Reshaping an antibody interface against a barstar family protein

A surface that mixes acidic and basic side chains poses an awkward chemical problem, because a charge that complements one residue may repel its neighbor. The target here, a barstar family protein from Actinomadura, offered such a site: a carboxylate-rich loop beside arginines and a partly nonpolar helix. The binder was an antibody Fv. All structures and binding effects described here were computed, and none was measured.

Target sequence: MTTPPHWLTLTSDPVRAAVDGHACRTRAAFFREAARALAFPDYFGHNWDAFLDCLRDLDRPALTVARADELLADEDPRHLAILLGILAEWEVPTTLAAAPERMPVLRTRLAAALP

Starting antibody: VH: QVQLQESGAELVRPGASVKLSCKASGYTFTKYEMNWVKQRPGQGLEWIGNINPKYGDTNYNQKFKDKATLTVDKSSNTAYIQLSSPTSEDSAVYYCTRLGVYDSYWGQGTTLTVSA VL: DIQLTQSPALMSASPGEKVTMTCSASSSSRYLYWYQQKPRSSPKPWIYLISNLASGVPARFSGSGSGTSYSLTISSMEAEDAATYYCQQLGYDPITFGGGTKLELK

This is the structural model for those sequences.
């Protein structure tokens, strides 16, 4: 991927992140961390349908992920594609941070997951 | 080429546990979920569940949670479905399949016949 | 769970006729797919992400969707199009399929 879409920012600079990709290598972990960070209601069902519904109800949500090269890295690539598709559809401002030496891994995964 | 080669047709008696296999080639086996789909004669397709081959965690359609057990052998790039206490309702073609956002790959299907 | 309801369950069409079949979802999904299946064969990927034709699919096929209603259309029926078509959603667990539409040559 040479140019990220307008809603997506990639950086190797330090960030104040809502979630840490290292803590979000699986869907289950991501849903727990995202629910905490975005203050999802207690009835959040911890699946993509519920994630979309909760995200849609927020006022101007934004997402910043540290160590984004590890985000959903233990899941089938379709799950990162689904997450990015949700964020793209609603144009949620998203920052994905990774160390310079990990940025190629992140870019390769994003190229496979973005439309 | 991604290929999913399933085991041959099976004929079993009711109650005799059976295990079907799906050997994957042409891609990194541990990177993608393996799915199983049931199709009874003249019926539609039903998703049974999937397995993450890296860690062995499974996700089941609730209808099949007490019927099917999904496992993998990473050393042979092979996925398995075991059916407990088969009945005539379990007579079907079973497909292994890799289901992605942009592409899917299907085995040739294994016919299971459960006869009294 | 997202339920997919296909209609009609069975239809027939003469060569040259326009064919439209539908898949109704209990919730909208961008991850909506169509498969073609002929007897004694595995399902073949036919349309992905609502409207994109899989490799090798003739241009007479198209897919569309709005809200929770999705359609597969054949602009001009050909004999080789006689098959069963299944819709499927992938974005949400459990993965689900529609009940199928069997299209026969009249």
């Amino acid at each position: 991927m040479t140019t990220p879409p307008h809603w997506l920012t990639l950086t190797s600079d330090p960030v104040r992140a809502a979630v840490d990709g290292h803590a979000c290598r699986t869907r289950a972990a991501f849903f727990r961390e995202a629910a905490r960070a975005l203050a999802f209601p207690d009835y959040f069902g911890h699946n993509w349908d519920a994630f979309l519904d909760c995200l849609r109800d927020l006022d101007r949500p934004a997402l910043t992920v540290a160590r984004a090269d590890e985000l959903l890295a233990d899941e089938d690539p379709r799950h990162l594609a689904i997450l990015l598709g949700i964020l793209a559809e609603w144009e949620v401002p998203t920052t994905l941070a990774a160390a310079p030496e990990r940025m190629p891994v992140l870019r390769t995964r994003l190229a496979a997951a973005l439309p | 080429q991604v290929q999913l080669q399933e085991s041959g047709a099976e004929l079993v008696r009711p109650g005799a546990s059976v295990k079907l296999s799906c050997k994957a080639s042409g891609y990194t086996f541990t990177k993608y979920e393996m799915n199983w789909v049931k199709q009874r004669p003249g019926q539609g397709l039903e998703w049974i569940g999937n397995i993450n081959p890296k860690y062995g965690d499974t996700n089941y359609n609730q209808k099949f949670k007490d019927k099917a057990t999904l496992t993998v052998d990473k050393s042979s790039n092979t996925a398995y479905i075991q059916l407990s206490s088969p009945t005539s309702e379990d007579s079907a073609v079973y497909y292994c399949t890799r289901l992605g956002v942009y592409d899917s790959y299907w085995g040739q299907g294994t016919t299971l016949t459960v006869s009294a | 769970d997202i339920q997919l309801t296909q209609s009609p369950a069975l239809m027939s069409a003469s060569p040259g006729e326009k064919v439209t079949m539908t898949c109704s979802a209990s919730s909208s999904s961008r991850y909506l797919y169509w498969y073609q299946q002929k007897p004694r064969s595995s399902p073949k990927p036919w349309i992905y992400l609502i409207s994109n034709l899989a490799s090798g699919v003739p241009a007479r096929f198209s897919g569309s969707g709005s809200g929770t209603s999705y359609s597969l259309t054949i602009s001009s029926m050909e004999a080789e199009d006689a098959a069963t078509y299944y819709c499927q959603q992938l974005g949400y667990d459990p993965i689900t399929f529609g009940g199928g539409t069997k299209l026969e040559l009249k």

Antibody residues are marked HC (heavy chain) or LC (light chain) and numbered sequentially along each chain; unmarked residues belong to the target. At the outset, HC Glu33 and LC Asp93 each formed salt bridges with Arg27 and Arg78, CDR-H2 gathered around Asp74, and LC Tyr31 rested against Ile82. Each step was made on, and compared with, the best design so far, called the template.

The first step, LC Arg30Gly, greatly decreased binding according to the structural model. The arginine, in CDR-L1, had only grazed Gly85 and Glu89, yet the variant could not be placed reliably on the target. Such light contacts did not explain the loss, although glycine may have made the loop more flexible.

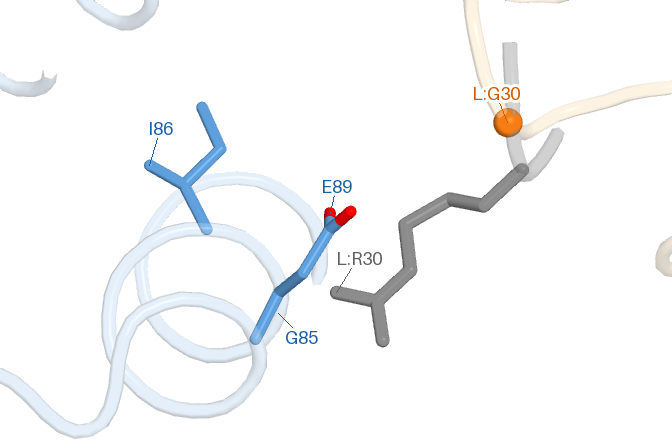
LC Arg30Gly overlaid on the template pose near Gly85, Ile86 and Glu89, with the old side chain gray, the new one orange and target residues blue. Throughout, dashed lines are the polar contacts of just the one model drawn; the text follows the consensus of the predictions, so the two can differ.

With LC Gly91Val, the antibody was predicted to bind about as before. Valine turned this CDR-L3 position's faint contact with Trp48 and Ile82 into real packing, and HC Tyr102 settled against Ala113 and Pro115. However, LC Tyr92 lost its packing on Trp48, so gains and losses may have cancelled. The template was unchanged.

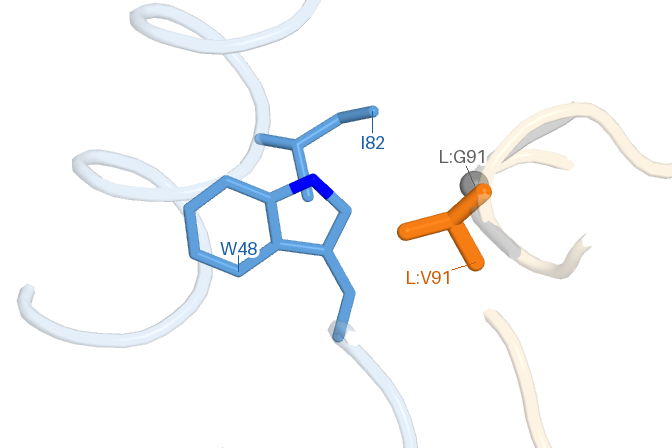
LC Gly91Val beside Trp48 and Ile82.

When HC Val101Ala was made, binding was expected to be poorer. Valine in CDR-H3 had packed against Arg78 and Ala81, which the shorter alanine scarcely reached. LC Ile95 gained contact with Arg78, while HC Tyr32 lost contact with Asp76. The valine's branches probably filled useful space against the helix, and it was retained.

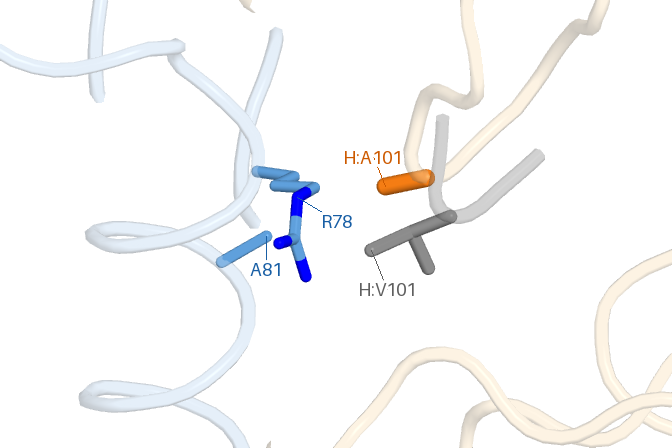
HC Val101Ala beside Arg78 and Ala81.

HC Tyr55Asn registered a predicted gain in affinity. The CDR-H2 tyrosine had packed on Asp74 and hydrogen-bonded to it, whereas asparagine merely brushed Thr26. The contacts gave no clear reason for the gain, but they suggested that a hydrogen bond need not be a net benefit. This variant became the template.

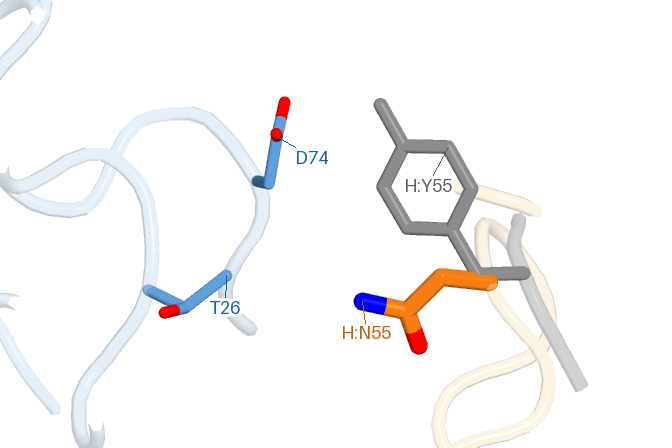
HC Tyr55Asn with Thr26 and Asp74.

LC Tyr31Phe appeared in the model to impair binding severely. In the new template, this CDR-L1 tyrosine packed on Ile82 and hydrogen-bonded to the backbone of Ala81. Phenylalanine, lacking the hydroxyl, lay instead against Leu52, Gly85, Ile86 and Glu89. The different neighbors suggested a shifted binding arrangement, in which new packing did not make up for what was lost. The change was discarded.

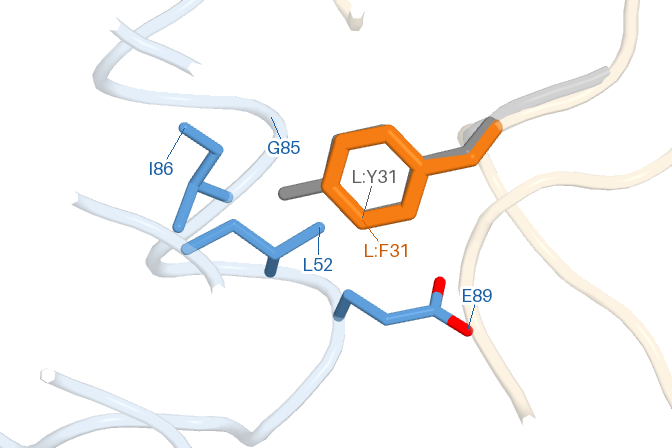
LC Tyr31Phe, with the old binder overlaid on the new pose, near Leu52, Gly85, Ile86 and Glu89.

With HC Tyr32Leu/LC Arg30His/LC Tyr92Arg, the target was predicted to be held far more weakly. HC Tyr32 had covered Asp76 and Pro77, LC Arg30 had leaned on Gly85, and LC Tyr92 had covered Trp48 and Asp49. No dependable complex emerged. Removing two aromatic faces could have been costly, but no single change could be blamed, and none was kept.

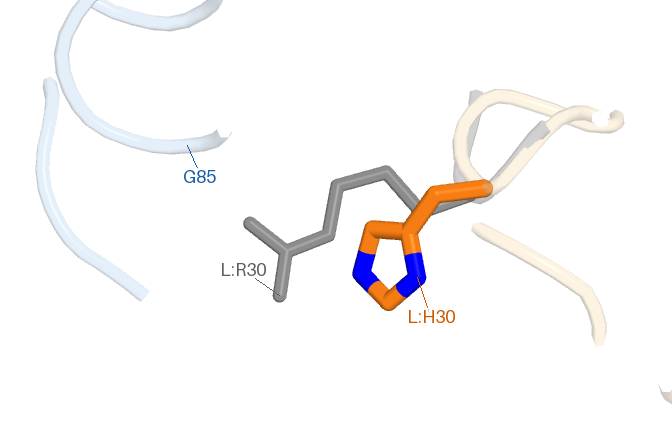
LC Arg30His overlaid on the template pose beside Gly85.

According to the model, LC Tyr31Thr sharply decreased binding and left the antibody's placement uncertain. Threonine has a hydroxyl, but holds it close to the main chain. It was probably too short to reproduce the tyrosine's contacts with Ala81 and Ile82, and the template stood.

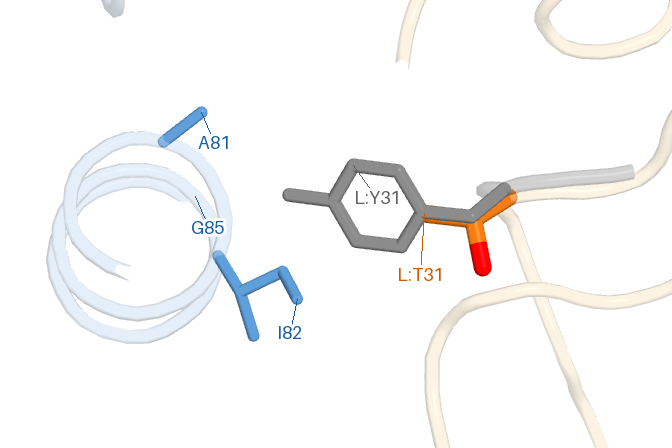
LC Tyr31Thr overlaid on the template pose near Ala81, Ile82 and Gly85.

Carrying HC Asn52Ile, the antibody was predicted to bind much less readily. The CDR-H2 asparagine had hydrogen-bonded to the backbone of Asp74. Isoleucine, whose side chain cannot form that bond, only skimmed Glu75, and HC Lys54 lost its packing on Asp74. New contacts with Ala81, Ile82 and Pro115 elsewhere did not compensate. This polar loop seemed to need a hydrogen-bonding partner, and asparagine stayed.

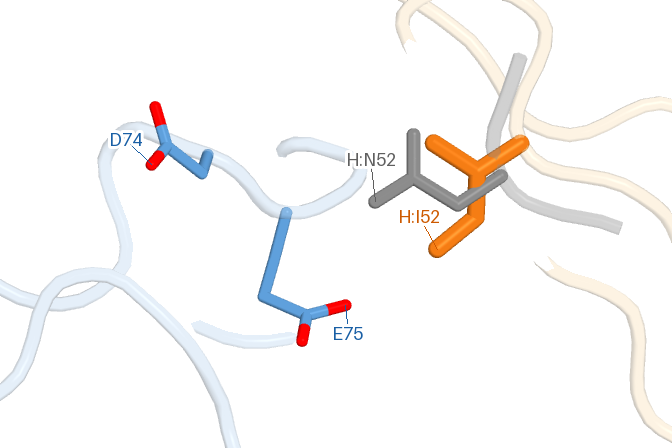
HC Asn52Ile beside Asp74 and Glu75.

Once LC Tyr31Leu was made, the expected binding was far poorer, and no trustworthy pose was found. Leucine could in principle suit Ile82, but it offered neither the tyrosine's reach nor its bond to Ala81. Nonpolar character alone was apparently insufficient, and the change was dropped.

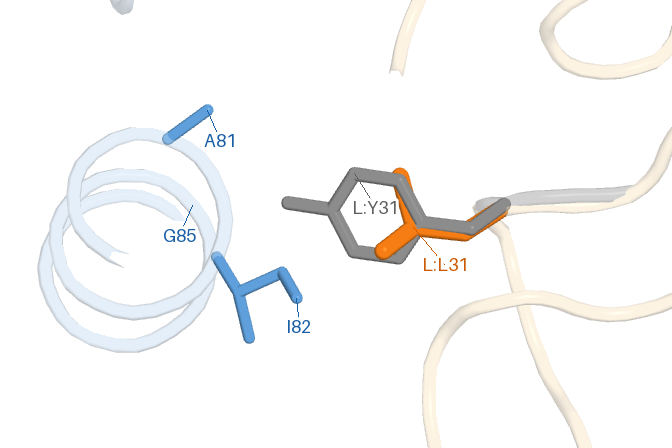
LC Tyr31Leu overlaid on the template pose near Ala81, Ile82 and Gly85.

LC Tyr31Gly was flagged for a large predicted loss of affinity. Glycine left no side chain to meet Ala81 or Ile82, and the model could not settle on a complex. This position seemed to need some bulk against the helix, so the template kept its tyrosine.

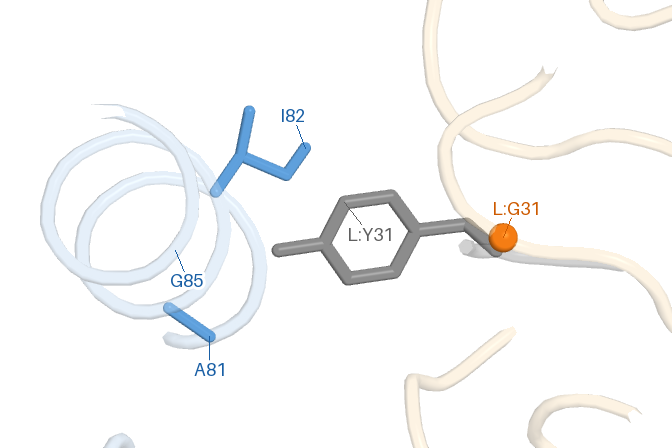
LC Tyr31Gly overlaid on the template pose near Ala81, Ile82 and Gly85.

HC Glu33Asn appeared to impair the modelled binding greatly. This CDR-H1 glutamate had paired with Arg27 and Arg78, hydrogen-bonded to His79, and met Asp76 through packing and a backbone hydrogen bond. With the shorter, neutral asparagine, no credible pose remained. The glutamate's partners presumably outweighed any repulsion from nearby Glu75 and Asp76, and it was kept.

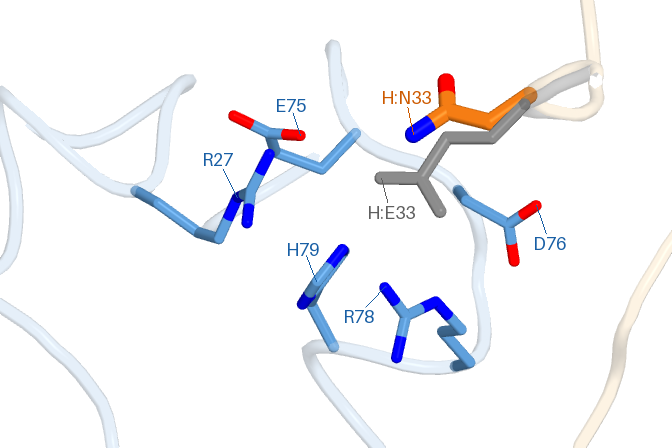
HC Glu33Asn overlaid on the template pose among Arg27, Glu75, Asp76, Arg78 and His79.

Under HC Glu33Asp/HC Lys54Glu/LC Ile95Ala, the predicted hold on the target was much weaker, with no reliable placement. The first change preserved the charge facing the arginines but shortened its reach. The second put an acid where lysine had formed a salt bridge with Asp74, albeit near the like charge of Arg25. The third trimmed a side chain that just reached Arg78. Disturbed charge pairing was a plausible cause, but the effects could not be separated. The set was discarded.

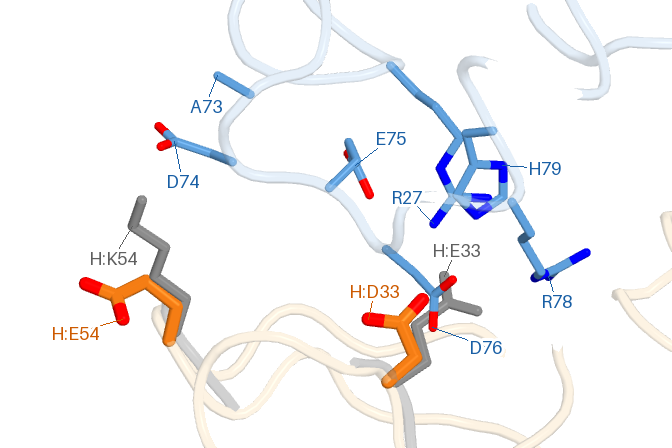
HC Glu33Asp/HC Lys54Glu overlaid on the template pose near Arg27, Asp74, Glu75, Asp76, Arg78 and His79.

In the structural model, HC Val101Ile/LC Arg30Tyr/LC Tyr31Asn decreased binding heavily. The original residues had packed on Arg78, Gly85 and Ile82, respectively, and the variant had no convincing pose. Shortening LC Tyr31 echoed earlier losses, although the two enlarged or reshaped side chains could also have contributed. The template stayed the same.

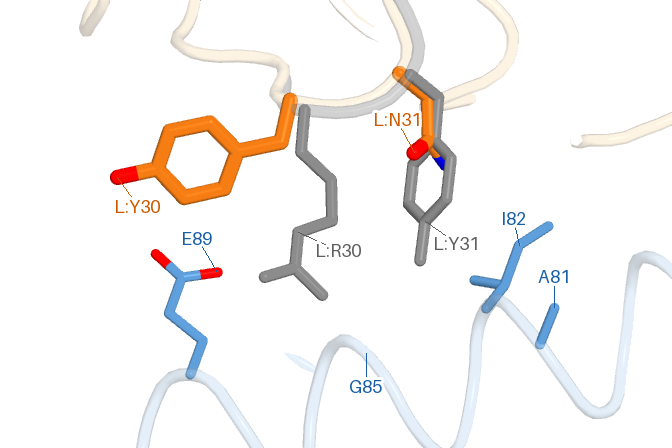
LC Arg30Tyr/LC Tyr31Asn overlaid on the template pose near Ala81, Ile82, Gly85 and Glu89.

With HC Tyr32Asp/LC Arg30Gln/LC Asp93Thr, the antibody was computed to bind far less readily, and its position was unresolved. The changes put an acid where a ring had covered Asp76 and Pro77, replaced the arginine against Gly85, and removed the CDR-L3 carboxylate paired with Arg27 and Arg78. Added repulsion and lost salt bridges could both have mattered, though neither was tested alone. None was carried forward.

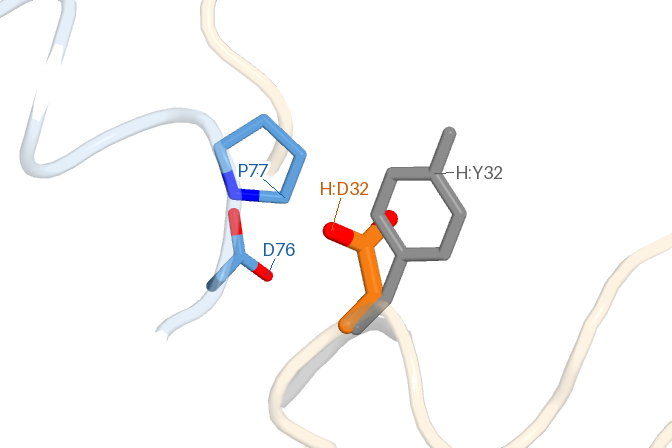
HC Tyr32Asp overlaid on the template pose beside Asp76 and Pro77.

When HC Tyr102Lys was made, binding was expected to be better. The CDR-H3 tyrosine had hydrogen-bonded to the backbone of Leu114, while lysine made only glancing contact with Ala111, Ala112 and Leu114. These contacts did not account for the gain. One possibility was that a flexible, positive side chain suited the backbone carbonyls at the end of this helix. The variant became the template.

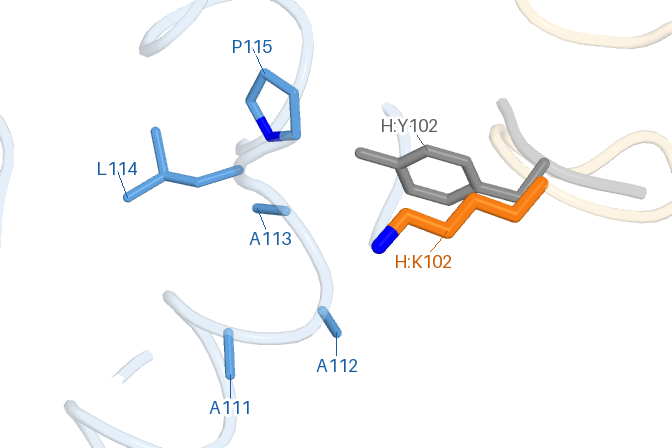
HC Tyr102Lys beside Ala111, Ala112, Ala113, Leu114 and Pro115.

HC Asn52Arg registered a predicted loss of affinity. Arginine kept the hydrogen bond to the Asp74 backbone and added packing on Glu75, and HC Lys102 gained a bond to the Ala111 backbone. However, HC Lys54 moved away from Arg25 and lost its packing on Asp74, and LC Arg30 lost its packing on Gly85. Even beside an acidic loop, the extra bulk may have cost more than the positive charge returned. Asparagine was retained.

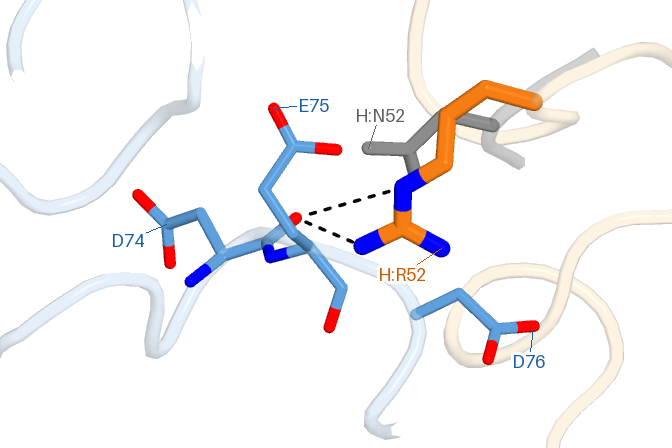
HC Asn52Arg beside Asp74, Glu75 and Asp76.

LC Arg30Phe/LC Tyr31Met/LC Tyr92His appeared in the model to improve binding. LC Phe30 preserved the packing on Gly85, where the absence of a target side chain leaves room for a flat ring. LC Met31 gave up the hydrogen bond to Ala81 but packed on both Ala81 and Ile82. LC His92 exchanged packing on Trp48 and Asp49 for a hydrogen bond to Asp49. Elsewhere, HC Lys102 bonded to the backbones of Ala111 and Leu114, and LC Ile95 packed on Arg78.

The hydroxyl of LC Tyr31 was therefore dispensable in this setting. Long, flexible methionine may have fitted where other replacements had not, or may have depended on its companions. No change could be credited alone, and all three entered the template.

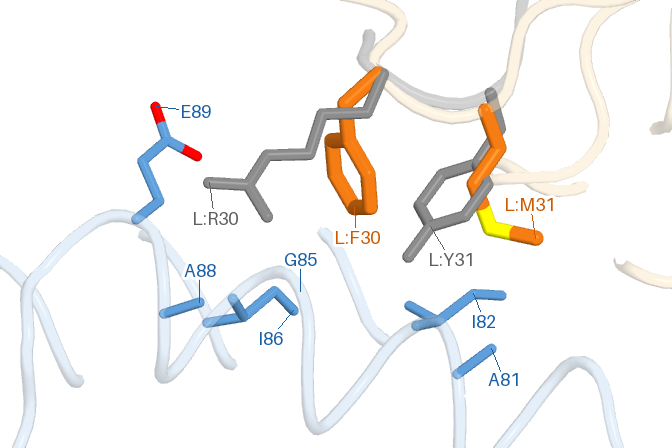
LC Tyr31Met/LC Arg30Phe near Ala81, Ile82, Gly85, Ile86, Ala88 and Glu89.

That template was the best design overall. It carried HC Tyr55Asn/HC Tyr102Lys/LC Arg30Phe/LC Tyr31Met/LC Tyr92His, had a confidently modelled interface, and was predicted to bind far better than the starting antibody.

Final antibody: VH: QVQLQESGAELVRPGASVKLSCKASGYTFTKYEMNWVKQRPGQGLEWIGNINPKNGDTNYNQKFKDKATLTVDKSSNTAYIQLSSPTSEDSAVYYCTRLGVKDSYWGQGTTLTVSA VL: DIQLTQSPALMSASPGEKVTMTCSASSSSFMLYWYQQKPRSSPKPWIYLISNLASGVPARFSGSGSGTSYSLTISSMEAEDAATYYCQQLGHDPITFGGGTKLELK

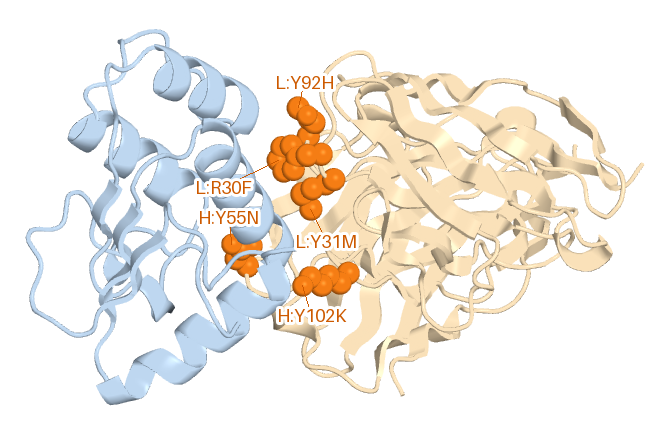
The whole final complex, with the target pale blue, the antibody pale orange and the side chains that differ from the start as orange spheres.

The predictions favored an interface centered on Arg78, with carboxylates at HC Glu33 and LC Asp93, the latter also reaching Arg27, and nonpolar packing from HC Val101, LC Leu90 and LC Ile95. Along the acidic loop, they favored a compact hydrogen-bonding residue at HC Asn52, with HC Lys54 paired to Asp74 and HC Tyr32 against Pro77. At the edges, asparagine was preferred to tyrosine at HC position 55, and lysine to tyrosine at HC position 102. LC Phe30 and LC Met31 against the helix, with LC His92 bonded to Asp49, were favored as a set.

The predictions argued against replacing HC Glu33 with a short neutral residue, shrinking HC Val101, placing a nonpolar or bulky side chain at HC position 52, or putting glycine at LC position 30 or 31. They also disfavored phenylalanine, leucine or threonine as lone replacements for LC Tyr31, where a long side chain fitted to both Ala81 and Ile82 seemed to matter most.